# Fitting a nanobody to the helical face of an HPt domain

The site on this HPt domain-containing protein from Desulfovibrionaceae posed a mixed chemical problem. Leucine, valine and phenylalanine side chains lay among amides and acids, so a binder had to cover nonpolar surface while leaving the polar groups access to water or a hydrogen-bond partner.

Target sequence: MGCEQLEIAQRYLTDQLALSPIELGGFIKEVTNSLQVLMDRLDEAIDEGDFEEIIISAHTLKGCLGNLGLVEMSMVAKNIELGAQSTSPAHLGCYFMRLKRELACLL

Starting nanobody (VHH): QLQLVESGGGLVQAGGSLRLSCTASGSTKFMGWFRQGPGKEREFVAVIQVAAGITYYVDSVKGRFTISRDNAKNTLYLQMNSLKSEDTAVYYCAATPSNSIGGLNYWGKGTRVTVSS

The predicted pose of the binder on its target:
């Protein structure tokens, strides 16, 4: 069973970077490690209701996912960022759980 | 059209340090350093993913070289410490524009680094 998000990121990064296959694998490892850290920060910020940290973490996650070619996941992160900036934060947990589910095989 | 201008190359003794700079004329999503030594093919040195600051290095420079970026100046840096004679090369800055679907397809003219023993 393949990982759709990993396949998308691999094809995208192959097109974006002048790296050998070994170097690309190493870079993807660094990206997934950093992505896990960002996911953990955002999860904690949502649990604590720390809206400033939610905004910062979601913004960074949006950029990272976009630069992996994971456009749909980047948009989910954007919705978390916008939701945290608004007066209607009710759906942040749902959006985060979608990120966690869709990115599980990559992490 | 993205333009990249490197600077900071020169002659340095083995064990010494040098800092390379590369200024980009526009927004980038990946930036990196490559080098070409005498009689050798170009090789990867380091890359940074601009949005999250994620870095990756070739094994031969890990712990000695640090890639970083000043977002306000659109400037990429390579801090090179503990230089060895095998680090002698022309160093090239490369980048992908933020709105490009292509790869690292914009390159500077290079800056020469010579490490003498």
């Amino acid at each position: 069973m393949g990982c759709e998000q990993l396949e998308i990121a691999q094809r995208y990064l192959t097109d974006q970077l002048a790296l050998s296959p070994i170097e690309l694998g190493g870079f993807i490892k660094e990206v997934t490690n950093s992505l896990q850290v960002l996911m953990d920060r955002l999860d904690e910020a949502i649990d604590e209701g720390d809206f400033e940290e939610i905004i910062i973490s979601a913004h960074t996650l949006k950029g990272c996912l976009g630069n992996l070619g994971l456009v749909e996941m980047s948009m989910v992160a954007k919705n978390i960022e916008l939701g945290a900036q608004s007066t209607s934060p009710a759906h942040l947990g749902c959006y985060f759980m979608r990120l966690k589910r869709e990115l599980a095989c990559l992490l | 059209q993205l333009q990249l201008v490197e600077s900071g190359g020169g002659l340095v003794q083995a064990g010494g340090s040098l800092r390379l700079s590369c200024t980009a004329s526009g927004s980038t999503k990946f930036m990196g350093w490559f080098r070409q030594g005498p009689g050798k093919e170009r090789e990867f040195v380091a890359v940074i993913q601009v949005a999250a600051g994620i870095t990756y290095y070739v094994d031969s420079v890990k712990g000695r070289f640090t890639i970083s970026r000043d977002n306000a100046k659109n400037t990429l840096y390579l801090q090179m410490n503990s230089l060895k004679s095998e680090d002698t090369a022309v160093y090239y800055c490369a980048a992908t524009p933020s709105n490009s679907i292509g790869g690292l397809n914009y390159w500077g003219k290079g800056t020469r680094v010579t490490v003498s023993s």

All structures and binding outcomes here were predicted, and none was measured. Residues are numbered sequentially along each chain, without an antibody numbering scheme, and every substitution was made in the binder.

## Trial 1: Phe30 to Trp

Applied to the starting design, Phe30 to Trp was predicted to disfavor binding. Phe30, in the binder's first antigen-binding loop (CDR1), had rested against target Leu13, Gln16, Leu17, Phe27 and Asn67. The variant could not be placed reliably, perhaps because the indole was too bulky, and Phe30 stayed.

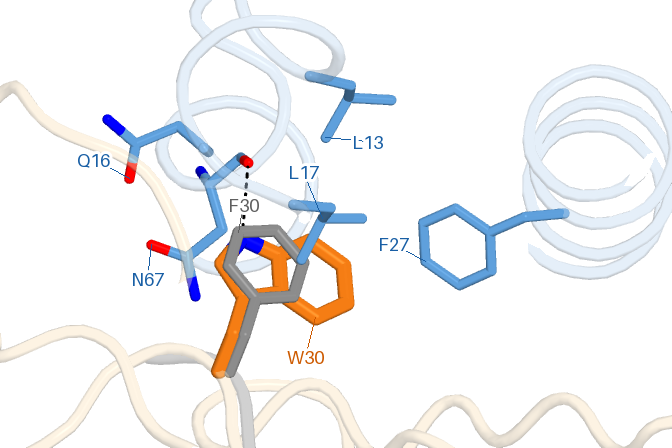
Phe30 to Trp, with the old side chain in gray, the new one in orange, and target Leu13, Gln16, Leu17, Phe27 and Asn67 in blue. Only one of the repeated predictions is pictured each time, with dashes for its possible hydrogen bonds; only those that persist from model to model count as bonds in the text.

## Trial 2: Phe30 to Ser

Checked computationally, Phe30 to Ser looked like a large downgrade and was dropped. No dependable binding geometry emerged. Serine was probably too small and polar to cover the target leucines and Phe27 as the ring had.

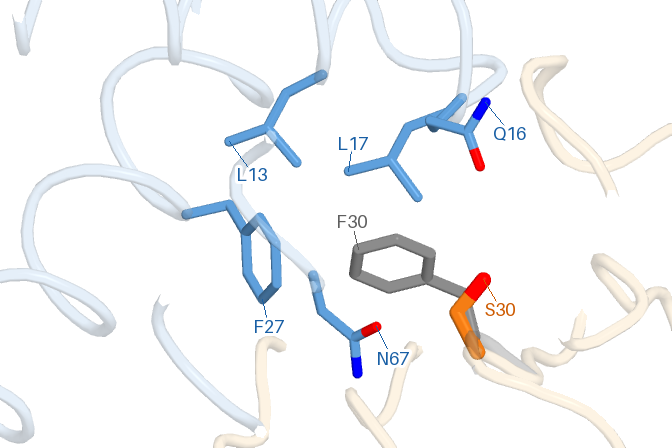
Phe30 to Ser, overlaid on the earlier pose, near target Leu13, Leu17 and Phe27.

## Trial 3: Phe30 to Tyr

Relative to the starting design, Phe30 to Tyr was predicted to be highly beneficial. The ring kept its neighbors and added a hydrogen bond to the backbone of target Asn67. In this background, the hydroxyl plausibly anchored a ring that already fitted. This became the best design so far.

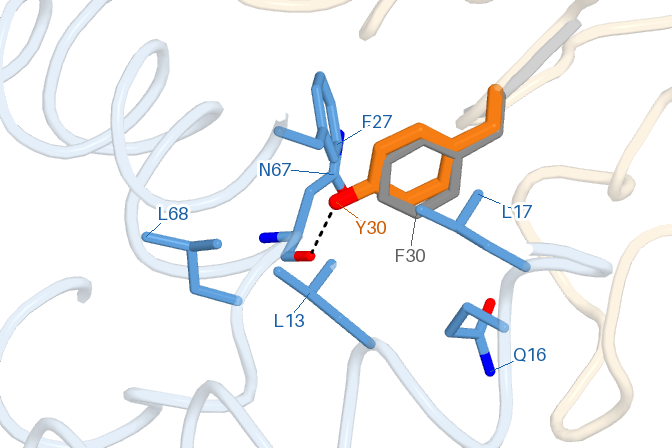
Phe30 to Tyr among target Leu13, Leu17, Phe27 and Asn67.

## Trial 4: Tyr56 to Asn

The predicted change in binding for Tyr56 to Asn was a large decrease. At the end of the binder's CDR2, Tyr56 had lain across target Glu23, Gly26 and Phe27. Glycine leaves a flat patch on a helix, which a short amide probably could not cover. The variant's placement was uncertain, and Tyr56 stayed.

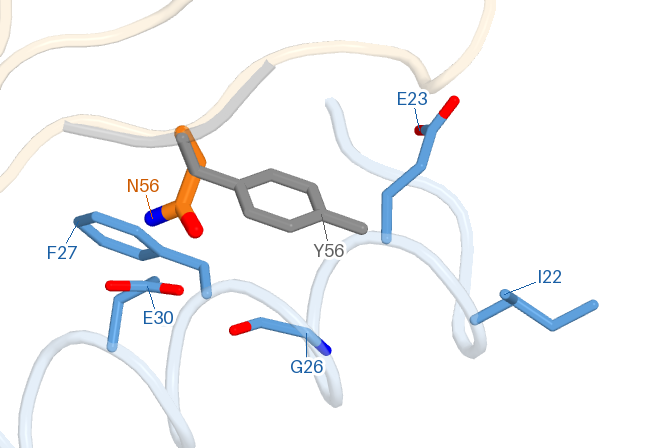
Tyr56 to Asn, overlaid on the earlier pose, beside target Glu23, Gly26 and Phe27.

## Trial 5: Ile54 to Leu and Gly102 to Leu

Applied together to the best design so far, Ile54 to Leu and Gly102 to Leu strongly disfavored predicted binding. Binder Ile54, in CDR2, had touched target Phe27, Glu30, Val31 and Ser34, while the backbone of binder Gly102, in CDR3, had hydrogen-bonded to target Gln16. The variant gave no trustworthy complex, and neither substitution could be singled out. Both were discarded.

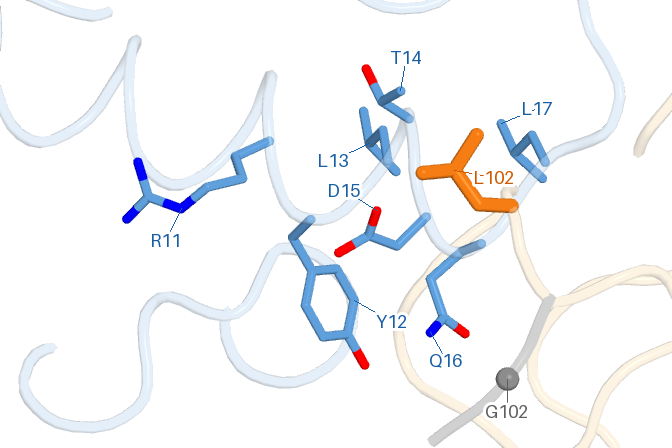
Gly102 to Leu, overlaid on the earlier pose, near target Asp15, Gln16 and Leu17.

## Trial 6: Tyr56 to Asp

In silico, Tyr56 to Asp looked like a severe downgrade and was not kept. The model found no convincing arrangement. Aspartate removed the ring that had covered target Gly26 and Phe27, and its charge may also have been unwelcome near target Glu23 and Glu30.

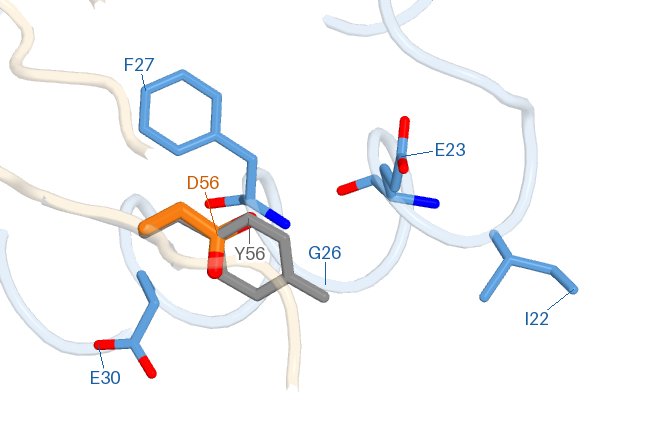
Tyr56 to Asp, overlaid on the earlier pose, with target Glu23, Gly26, Phe27 and Glu30.

## Trial 7: Gln49 to Met and Gly102 to Arg

Gln49 to Met with Gly102 to Arg was expected to benefit binding relative to the best design so far. Binder Gln49, in CDR2, had touched target Cys64 and Asn67 and hydrogen-bonded to the Cys64 backbone. Methionine gave up that bond but extended the packing to target Val31 and Leu68. Binder Arg102 lost glycine's backbone bond to target Gln16 and only grazed that residue and Asp15.

The wider nonpolar contact was a plausible cause, although neither substitution was tested alone. Both were carried forward.

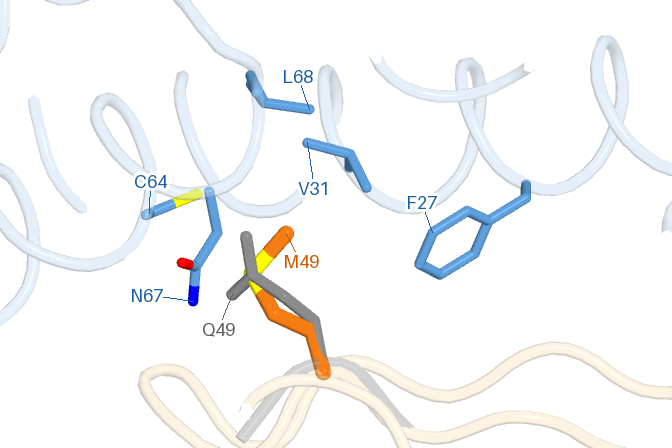
Gln49 to Met among target Val31, Cys64, Asn67 and Leu68.

## Trial 8: Tyr30 to Phe and Ile101 to Thr

For Tyr30 to Phe with Ile101 to Thr, the computed change in binding was negligible. Phenylalanine kept the ring contacts but lost the bond to the backbone of target Asn67, while binder Thr101 preserved isoleucine's backbone bond to target Gln16. Binder Met49 gained contact with target Phe27. The tyrosine hydroxyl may have mattered less in this background, or threonine may have offset its loss. Neither substitution was kept.

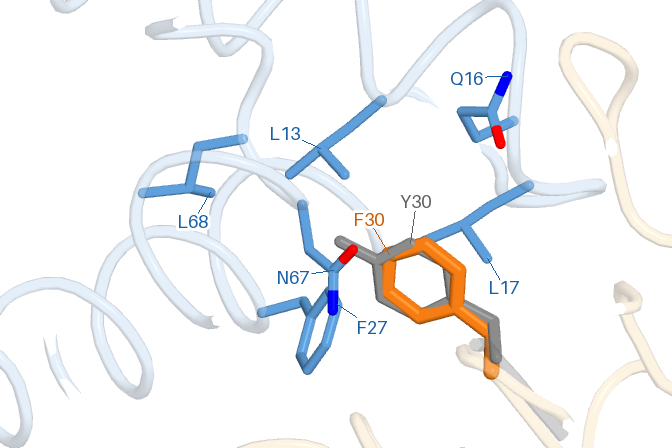
Tyr30 to Phe near target Leu13, Leu17, Phe27 and Asn67.

## Trial 9: Ile54 to Met

Introduced into the best design so far, Ile54 to Met was predicted to disfavor binding strongly. Methionine still met target Val31 and Ser34 but exchanged target Glu30 for Cys64. That modest shift did not explain so large a loss, though a rigid, branched side chain may have suited the helix better. Ile54 stayed.

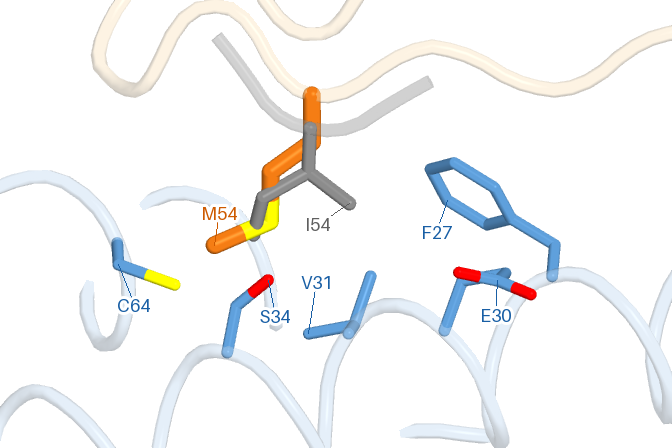
Ile54 to Met beside target Glu30, Val31, Ser34 and Cys64.

## Trial 10: Arg102 to Lys

When modelled, Arg102 to Lys looked like a wash. Both positively charged side chains only brushed target Asp15 and Gln16, which suggested that the shape of the charged group mattered little. Arg102 remained.

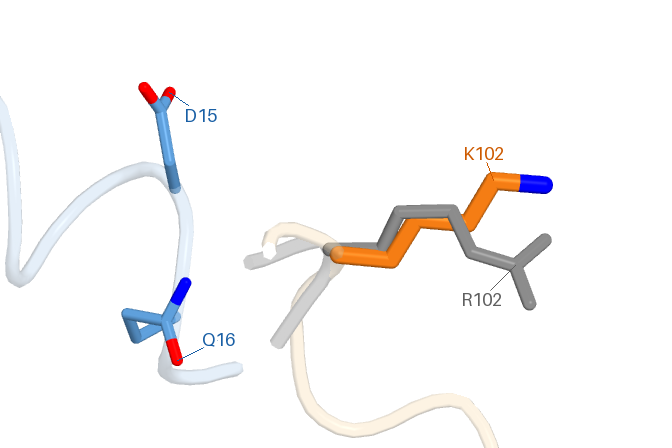
Arg102 to Lys near target Asp15 and Gln16.

## Trial 11: Ile101 to Ala

Compared with the best design so far, Ile101 to Ala was predicted to be neutral. The hydrogen bond to target Gln16 came from the binder's backbone and survived the shortening, so the larger side chain apparently added little. Ile101 was retained.

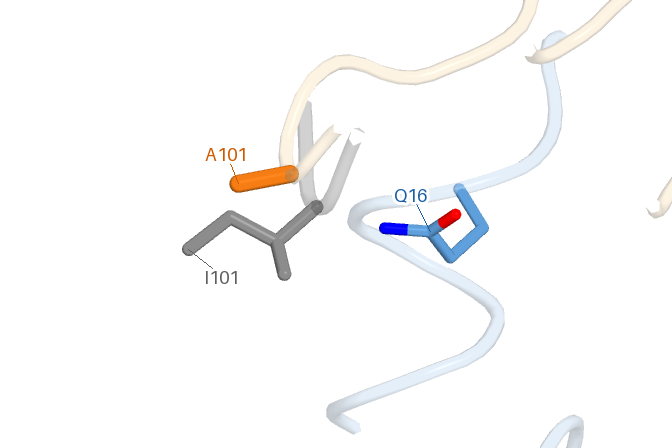
Ile101 to Ala beside target Gln16.

## Trial 12: Met49 to His and Ile101 to Val

Computed binding for Met49 to His with Ile101 to Val showed a large decrease. Binder Met49 had nestled against target Val31, Cys64, Asn67 and Leu68, and binder Ile101 had bonded to target Gln16 through its backbone. The variant had no reliable placement. Given the tolerance for alanine at position 101, the stiffer, more polar histidine was the likelier cause, though it was not isolated. Both were rejected.

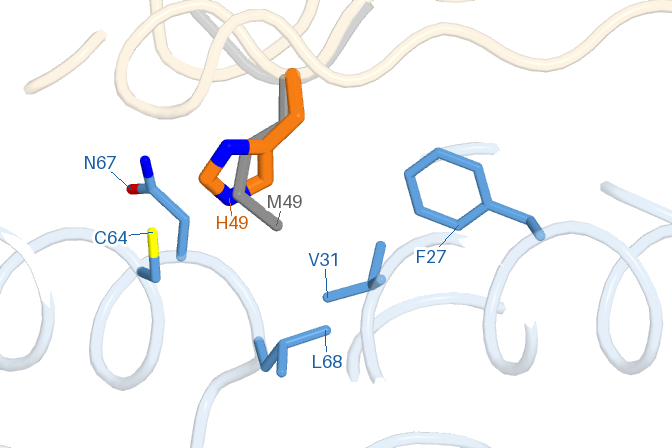
Met49 to His among target Val31, Cys64, Asn67 and Leu68.

## Trial 13: Tyr30 to Ala

Applied to the best design so far, Tyr30 to Ala heavily disfavored modelled binding. The complex became uncertain, probably because a methyl group could not replace the ring against target Leu13, Leu17, Phe27 and Asn67. Tyr30 stayed.

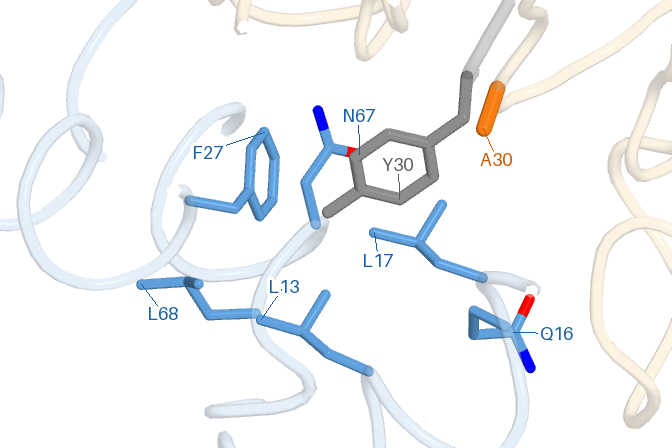
Tyr30 to Ala with target Leu13, Leu17, Phe27 and Asn67.

## Trial 14: Thr96 to Val

Checked in silico, Thr96 to Val looked like an upgrade. Thr96, near the start of the binder's CDR3, had hydrogen-bonded to the backbone of target Gln16. Valine, similar in shape but with a methyl replacing the hydroxyl, packed against that residue instead. The old bond may not have repaid the cost of stripping water from the hydroxyl. Val96 was carried forward.

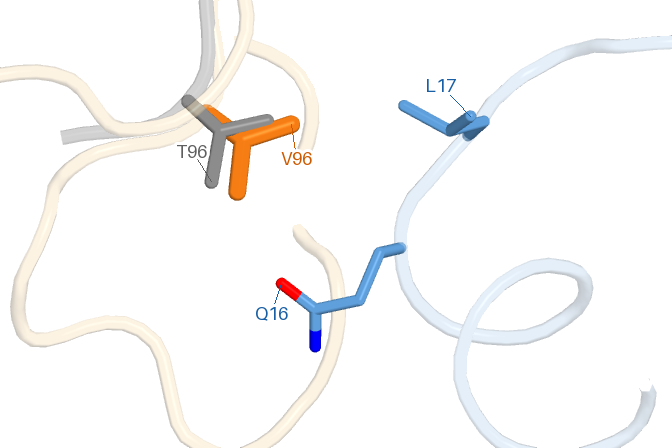
Thr96 to Val beside target Gln16 and Leu17.

## Trial 15: Ile101 to Val

Ile101 to Val was expected to be neutral relative to the best design so far. The backbone bond to target Gln16 gave way to a glancing contact, and binder Gly103 lost its main-chain bond to target Asp15, while binder Ala52 gained contact with target Cys64. These shifts were apparently minor or offsetting, which further implicated histidine in trial 12. Ile101 remained.

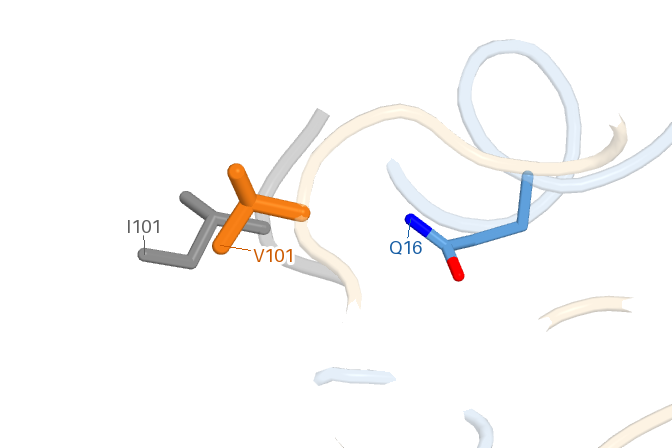
Ile101 to Val near target Gln16.

## Trial 16: Tyr56 to Lys

The predicted change for Tyr56 to Lys was a steep decrease in binding. Lysine still reached target Gly26 and Phe27 but lost Glu23, despite their opposite charges. Elsewhere, binder Met49 gained target Phe27, binder Lys29 stopped touching target Asn67, and binder Ile101 lost its backbone bond to target Gln16. A flexible chain seemed a poor replacement for a flat ring, and Tyr56 stayed.

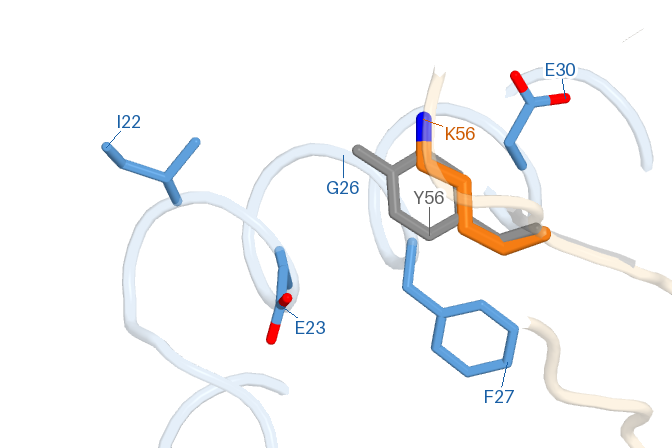
Tyr56 to Lys beside target Glu23, Gly26 and Phe27.

## The final design

The best design overall carried Phe30 to Tyr, Gln49 to Met, Thr96 to Val and Gly102 to Arg. It was predicted to bind far better than the starting nanobody, and its interface was modelled with confidence.

Final sequence: QLQLVESGGGLVQAGGSLRLSCTASGSTKYMGWFRQGPGKEREFVAVIMVAAGITYYVDSVKGRFTISRDNAKNTLYLQMNSLKSEDTAVYYCAAVPSNSIRGLNYWGKGTRVTVSS

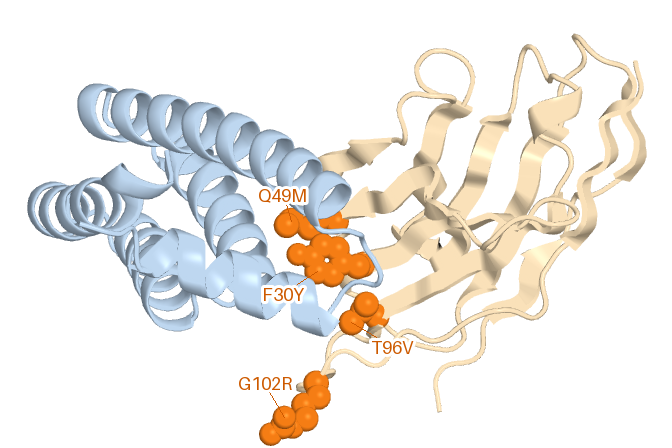
The whole final complex, with the target in pale blue, the binder in pale orange, and the side chains that differ from the start as orange spheres.

## What this target wants from a binder

The predictions favored aromatic rings at binder positions 30 and 56, both touching target Phe27. At 30, tyrosine also bonded to the backbone of target Asn67, although phenylalanine did about as well in a later paired substitution. At 56, tyrosine covered target Gly26 and outperformed every replacement tried.

Nonpolar side chains were favored alongside these rings: isoleucine at binder position 54, against target Val31, and valine at 96, against target Gln16. Methionine at binder position 49 reached target Val31 and Leu68, but its predicted gain was shared with binder Arg102. Binder position 101 tolerated smaller side chains, and 102 accepted arginine or lysine.

The predictions argued against tryptophan or small residues at binder position 30, asparagine or either charged residue tried at 56, methionine at 54, and probably histidine at 49. The leucine pair at 54 and 102 also fared badly. Overall, they favored well-fitted rings and nonpolar packing over preserving every hydrogen bond.